Scientist: How does a small binder grip a helical surface that mixes charged side chains with hydrophobic ones, when burying an unpartnered charge is costly? The target is tubulin-specific chaperone A from leotiomyceta, and the binder is a 64-residue minibinder.

Target: MAPPSRISIATGSLNRLVKEEASYHREQRQQQDSITKLEQGQSSDENAEYQLRQERKALEETKALFPRLRLQIQEARAKLEQQLEDEGQGGQSTAEEITKAKEAVAASLVAEREIR

Starting binder: SLSRAERFRRRITREITADAVRIYRESGSDEAFLLYVVEDFLAFGIQPNEESAREAARRLLARV

In silico complex, binder last:
């Protein structure tokens, strides 16, 4: 089996970063929903105030991940864009690898806009 | 307890390593293993530069 190409690896890295960011946004939404339920008094647990405090702390920790993830996505996208530009100068990548790389760049830009 | 950022870093490192081992076993290529680990360690900020990522990759390969 031939080793994977550099562009294919970079494509996978960018896609993995975007997938992880989306996963943390889902977790953030779940945490926000839990906080809303606790604030409305839907729990009869005497520990509701403690649970609310713990859930708010978890939300803040989740939110703290996004600035670094966002920079990592921007950097991975820039690297892949540079590799795509280099391919225009006579690279060795297959058409399918180039298509997948362009799709990964596009998906990362869509994700960035939807978060903004 | 571990922060969420540290849990993320550990999980992604473990996933990258598992994928690299699979690539190594399928290809028989030290170079493929090293390239895969270096690129992902840089992309996820696990290592700060290519030299340190390469050194970490070599240490991982030695354990395979």
């Amino acid at each position: 089996m031939a080793p994977p190409s550099r562009i294919s690896i970079a494509t996978g890295s960018l896609n993995r970063l975007v997938k992880e960011e989306a996963s943390y946004h889902r977790e953030q939404r779940q945490q926000q929903d839990s906080i809303t339920k606790l604030e409305q008094g839907q729990s009869s647990d005497e520990n509701a105030e403690y649970q609310l405090r713990q859930e708010r702390k978890a939300l803040e920790e989740t939110k703290a991940l996004f600035p670094r993830l966002r920079l990592q996505i921007q950097e991975a996208r820039a690297k892949l864009e540079q590799q795509l530009e280099d391919e225009g100068q006579g690279g060795q990548s297959t058409a399918e690898e180039i298509t997948k790389a362009k799709e990964a760049v596009a998906a990362s830009l869509v994700a960035e806009r939807e978060i903004r | 307890s571990l922060s969420r950022a540290e849990r993320f870093r550990r999980r992604i490192t473990r996933e990258i390593t598992a994928d690299a081992v699979r690539i190594y076993r399928e290809s028989g290529s030290d170079e493929a293993f090293l390239l895969y680990v270096v690129e992902d360690f840089l992309a996820f900020g696990i290592q700060p530069n290519e030299e340190s990522a390469r050194e970490a990759a070599r240490r991982l390969l030695a354990r395979v």

Colleague: Every structure and binding effect here is computed, and none is an experimental finding. The starting design, our first reference, has no reliably predicted position on the target.

Scientist: In the binder's first helix, does the F8->L mutant hold onto the target as well as before?

Colleague: Yes, about as well, by prediction. An aromatic ring becomes a smaller aliphatic group, but neither version docks convincingly enough to compare contacts. F8 stays.

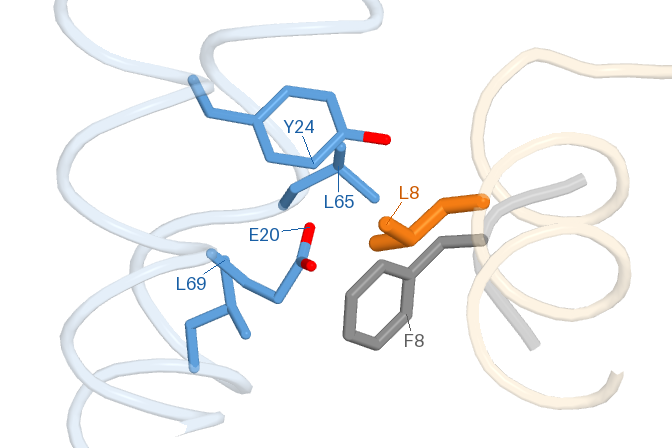
Binder F8->L, with the old side chain in gray, the new one in orange, and target E20, Y24, L65 and L69 in blue. Throughout, dashed lines are the polar contacts of just the one model drawn; the discussion ignores those that don't recur across predictions.

Scientist: Consider R11->W in the same helix. Does it raise, lower or preserve binding?

Colleague: It lowers predicted binding. A flexible positive side chain gives way to a bulky ring, though with both placements uncertain, no contact explains the drop.

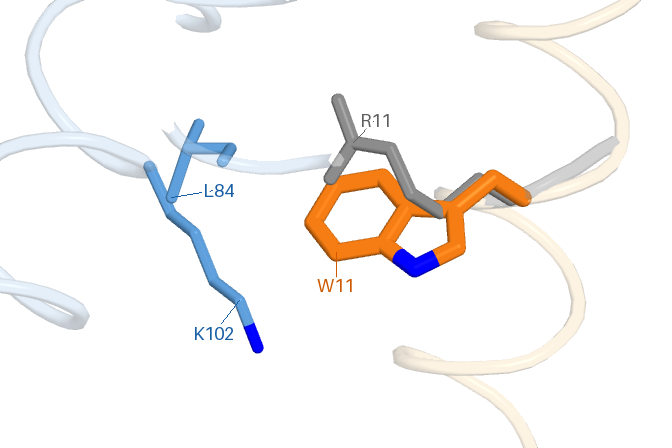
Binder R11->W with target L84 and K102, the old binder laid onto the new pose.

Scientist: Does E15->Y, one turn along, improve binding?

Colleague: No, it makes modelled binding worse. Tyrosine trades a negative charge for a phenol ring. The binder still has no settled position, so the cause is unclear.

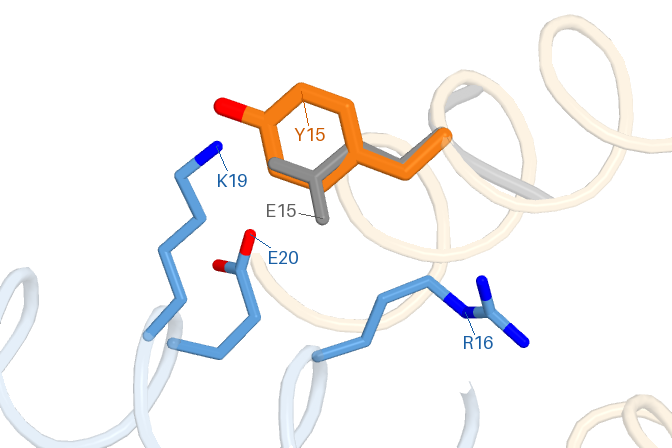
Binder E15->Y with target R16, K19 and E20, the old binder superimposed on the new pose.

Scientist: What is the effect of R11->A on affinity?

Colleague: Nothing discernible in the prediction. Trimming this side chain is tolerated where tryptophan is not, so lost charge alone probably doesn't explain the tryptophan result. Docking remains uncertain, and R11 stays.

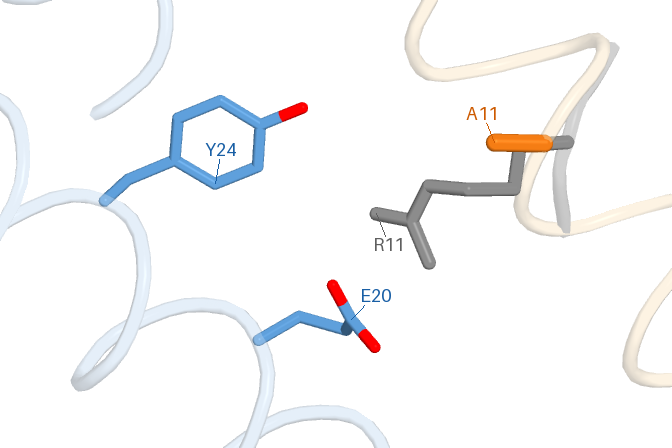
Binder R11->A with target E20 and Y24.

Scientist: After R4->M, at the start of that helix, does the binder bind more or less avidly?

Colleague: Apparently neither; computed binding looks unchanged. Methionine keeps a long side chain without the charge, but there are no trustworthy contacts to interpret. The starting design remains the reference.

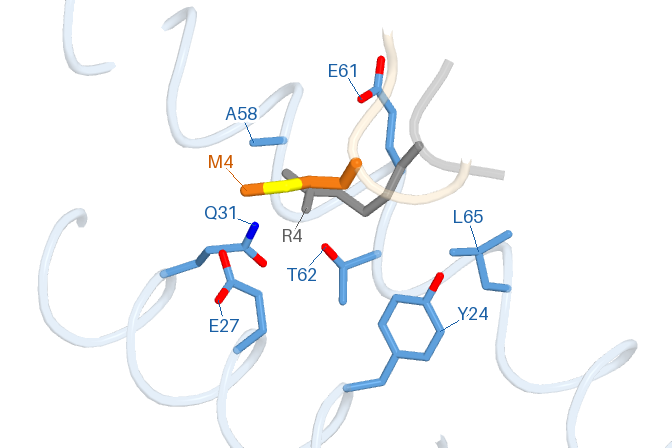
Binder R4->M with target residues including Y24, E27, T62 and L65.

Scientist: In the binder's second helix, is D40->N tolerated without loss of affinity?

Colleague: Yes, and predicted affinity even improves. The binder now takes a credible position, with N40 hydrogen bonding to target S13 and R16. Asparagine is about the size of aspartate, but it can donate as well as accept hydrogen bonds and costs less to bury, which may suit this spot. This mutant becomes the reference.

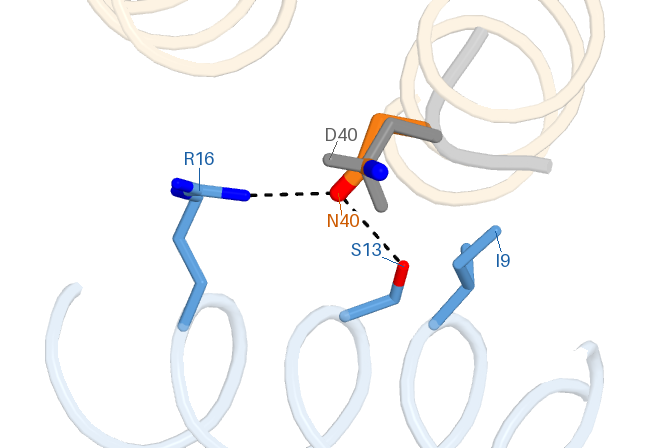
Binder D40->N with target I9, S13 and R16.

Scientist: Back in the first helix, does the D19->T mutant hold on as well as that reference?

Colleague: No, it is predicted to hold less well. Binder D19 forms a salt bridge with target R16, which neutral threonine cannot make, and the mutant's placement becomes uncertain. This negative charge seems worth keeping.

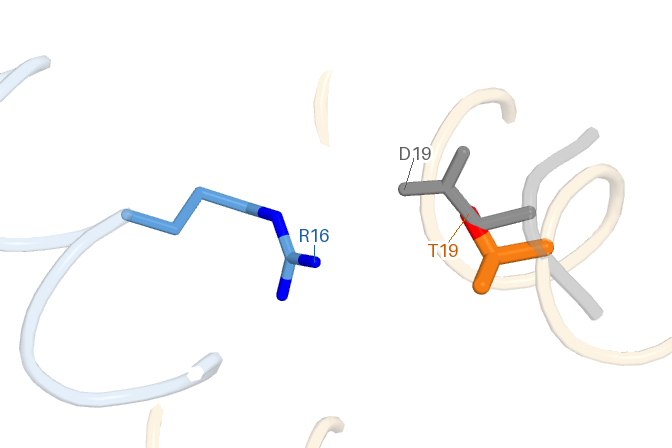
Binder D19->T with target R16.

Scientist: Consider S27->T, at the end of the first helix. Does it raise, lower or preserve binding?

Colleague: It raises it in the model. Binder S27 rests against target P3, while threonine reaches both P3 and M1. Its extra methyl group plausibly offers more nonpolar surface to the target's N-terminal loop. The reference now carries D40->N + S27->T.

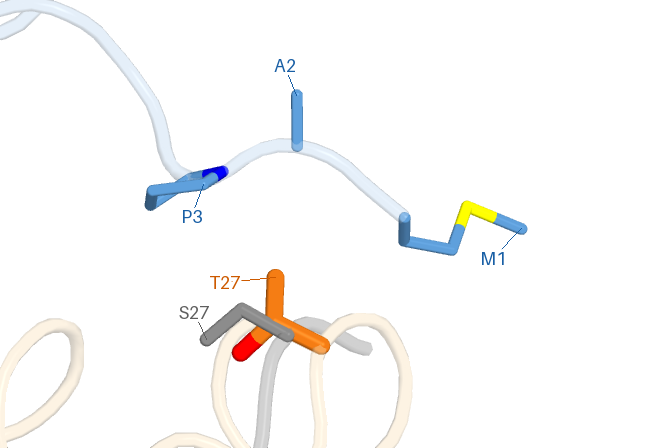
Binder S27->T with target M1, A2 and P3.

Scientist: Does F44->Y, in the second helix, improve binding?

Colleague: No, it makes predicted binding far worse. Binder F44 lies against target R16, L17 and E20, and its backbone hydrogen bonds to target Q72. With tyrosine, no dependable arrangement emerges. The only addition is a hydroxyl, so the site probably lacks either room or a polar partner for it.

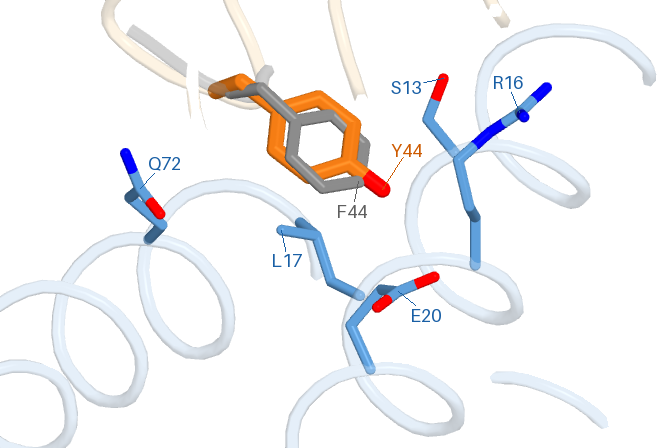
Binder F44->Y with target S13, R16, L17, E20 and Q72.

Scientist: How does A32->M, early in the second helix, affect affinity?

Colleague: Computed affinity decreases sharply. Binder A32 only grazes target P3, and with methionine the binder loses its defined placement. A light contact need not mean spare room, and the longer side chain may crowd the target's loop.

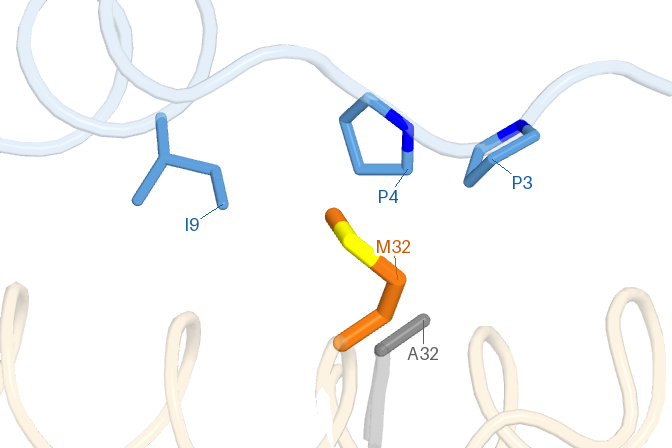
Binder A32->M with target P3, P4 and I9.

Scientist: After S3->Y, in the binder's opening loop, is binding more or less avid?

Colleague: Far less avid, the prediction suggests. Binder S3 has no consistent contact with the target, yet the tyrosine mutant cannot be placed reliably. The contacts don't explain this loss.

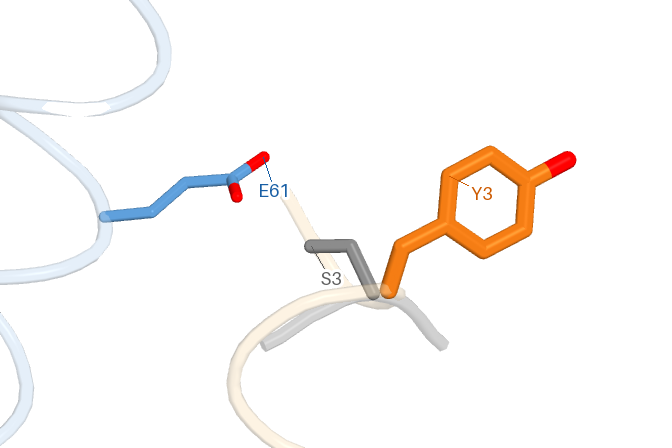
Binder S3->Y with target E61.

Scientist: Is E15->A tolerated without loss of affinity?

Colleague: No, modelled affinity falls. Binder E15 sits near target E20, another negative charge. Alanine removes that apparent repulsion, but only brushes target R16. Since tyrosine also does worse here, in the starting design, glutamate may offer something that outweighs the repulsion, perhaps attraction to R16.

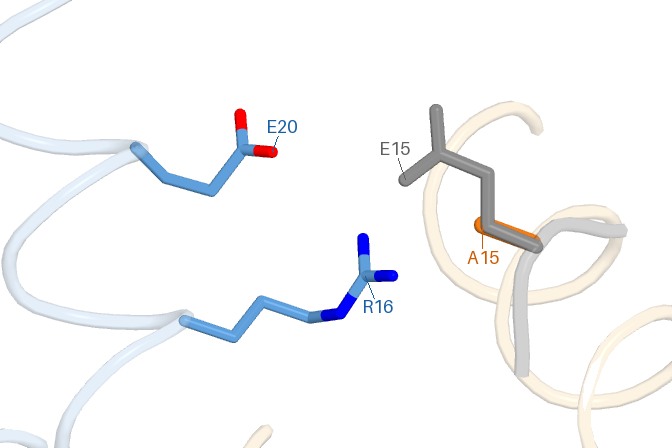
Binder E15->A with target R16 and E20.

Scientist: Does the I12->L mutant, also in the first helix, hold on as well as before?

Colleague: Yes, and it is expected to hold even better. Binder I12 presses against target E20, whereas leucine only skims R16 and E20. Elsewhere, binder E15 gains a salt bridge with target R16, binder E39 meets target R6, and binder F44 meets target S13. Binder R4 loses its contact with target T62, and binder Y36 its hydrogen bond to target R16.

Moving the side chain's branch away from the backbone may let the interface settle differently, and leucine also favors helices. I12->L joins the reference.

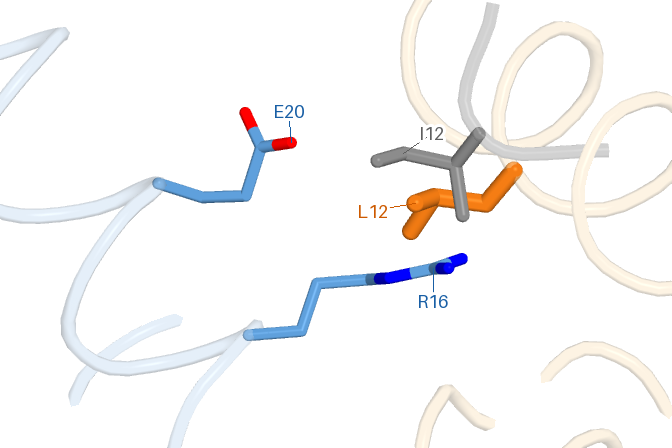
Binder I12->L with target R16 and E20.

Scientist: Take L35->Q in the second helix. Does binding rise, fall or stay level?

Colleague: It falls in the prediction. Binder L35 nestles against target R6 and I9, and glutamine keeps only I9. Binder E39 also loses its packing against R6, although binder R4 regains target T62. A polar amide is probably a poorer match for isoleucine and the hydrocarbon stem of arginine.

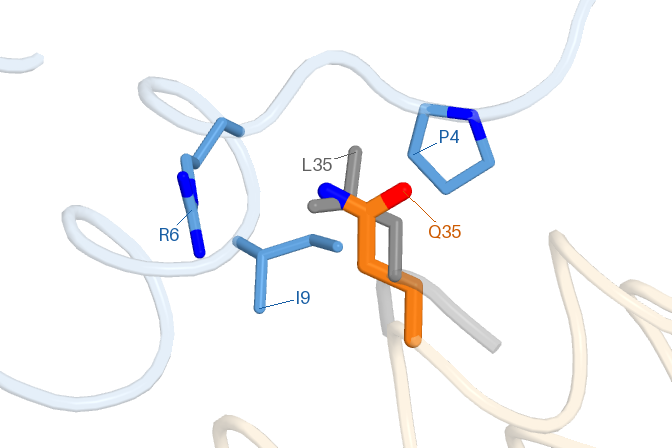
Binder L35->Q with target P4, R6 and I9.

Scientist: Does L35->I improve binding?

Colleague: No, computed binding is far worse. Isoleucine keeps target R6 but loses I9, and binder E39 again stops packing against R6. Hydrophobicity alone is evidently not enough. Of the three side chains, only leucine spans both target residues, which suggests that shape matters. L35 stays.

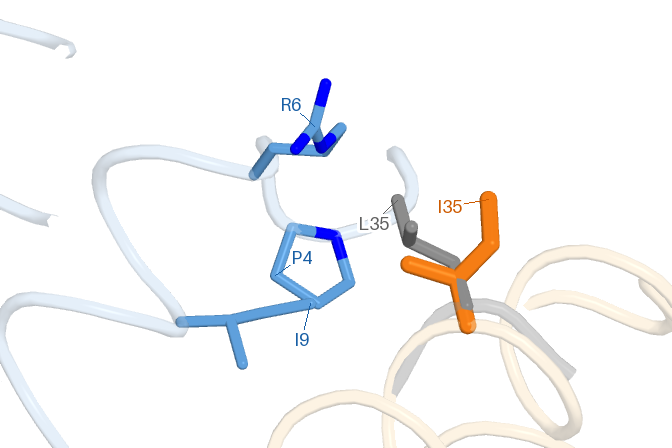
Binder L35->I with target P4, R6 and I9.

Scientist: What does A32->G do to affinity?

Colleague: Predicted affinity increases greatly. In the reference, binder A32 lightly contacts target P3 and P4, while glycine grazes only P3. Binder loop residue S29 now settles against P3, though packing is lost between binder E26 and target M1, and between binder E39 and target R6.

Glycine usually destabilizes a helix, but removing the methyl may let the target's loop fit more closely. That would also fit methionine's poor result here. This mutant becomes the reference.

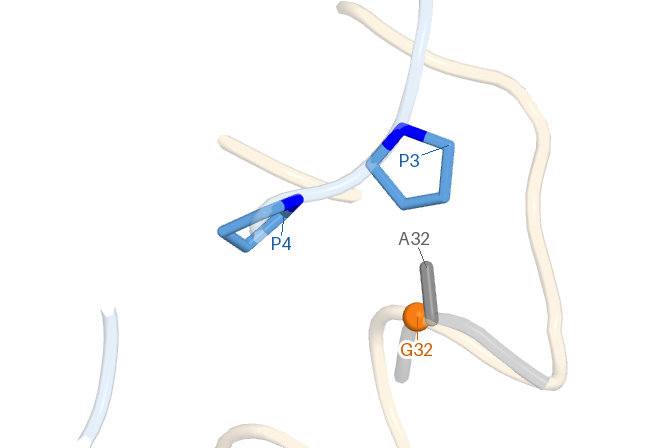
Binder A32->G with target P3 and P4.

Scientist: Which design is best overall?

Colleague: The one carrying I12->L + S27->T + A32->G + D40->N. It is predicted to bind far better than the start, with a confidently modelled interface.

Final binder: SLSRAERFRRRLTREITADAVRIYRETGSDEGFLLYVVENFLAFGIQPNEESAREAARRLLARV

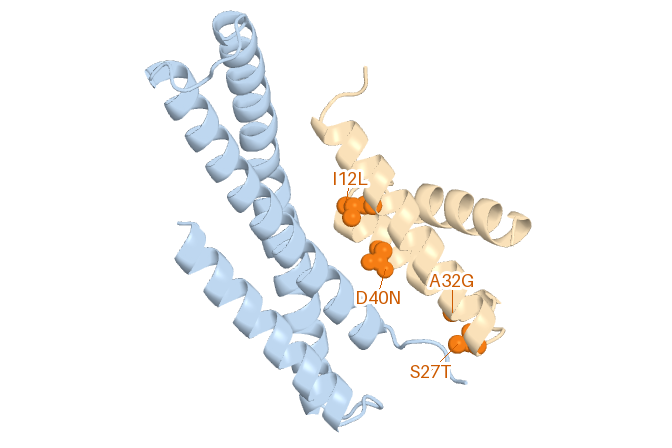
The whole final complex, with the target in pale blue, the binder in pale orange, and side chains that differ from the start as orange spheres.

Scientist: So what does this target want from a binder?

Colleague: On the binder's second helix, the predictions favor closely fitted hydrophobic groups: leucine at 35 against target R6 and I9, and phenylalanine at 44 against target S13, R16 and L17. They favor a neutral amide at 40, hydrogen bonding to target S13. Binder Y36 and E39 also cover target I9, and E39 forms salt bridges with target R6 and K79, though neither position is tested by substitution.

Beside the target's N-terminal loop, they favor glycine at binder position 32 and threonine at 27, which lies along target M1, A2 and P3. Binder I23 and S29 add contacts with that loop.

Along the binder's first helix, they favor leucine at 12 and acidic side chains at 15 and 19, near target R16, although neither acid shows a steady salt bridge in the final model. Binder R4 and R11 pair with target E27 and E20 respectively, and binder F8 lies against target E20 and Y24. The substitutions tolerated at those three positions come before any reliable docking, so they don't show that these contacts are dispensable.

The predictions argue against bulk at binder position 32, tyrosine at 3 or 44, tryptophan at 11, glutamine or isoleucine at 35, and removing the charge at 15 or 19.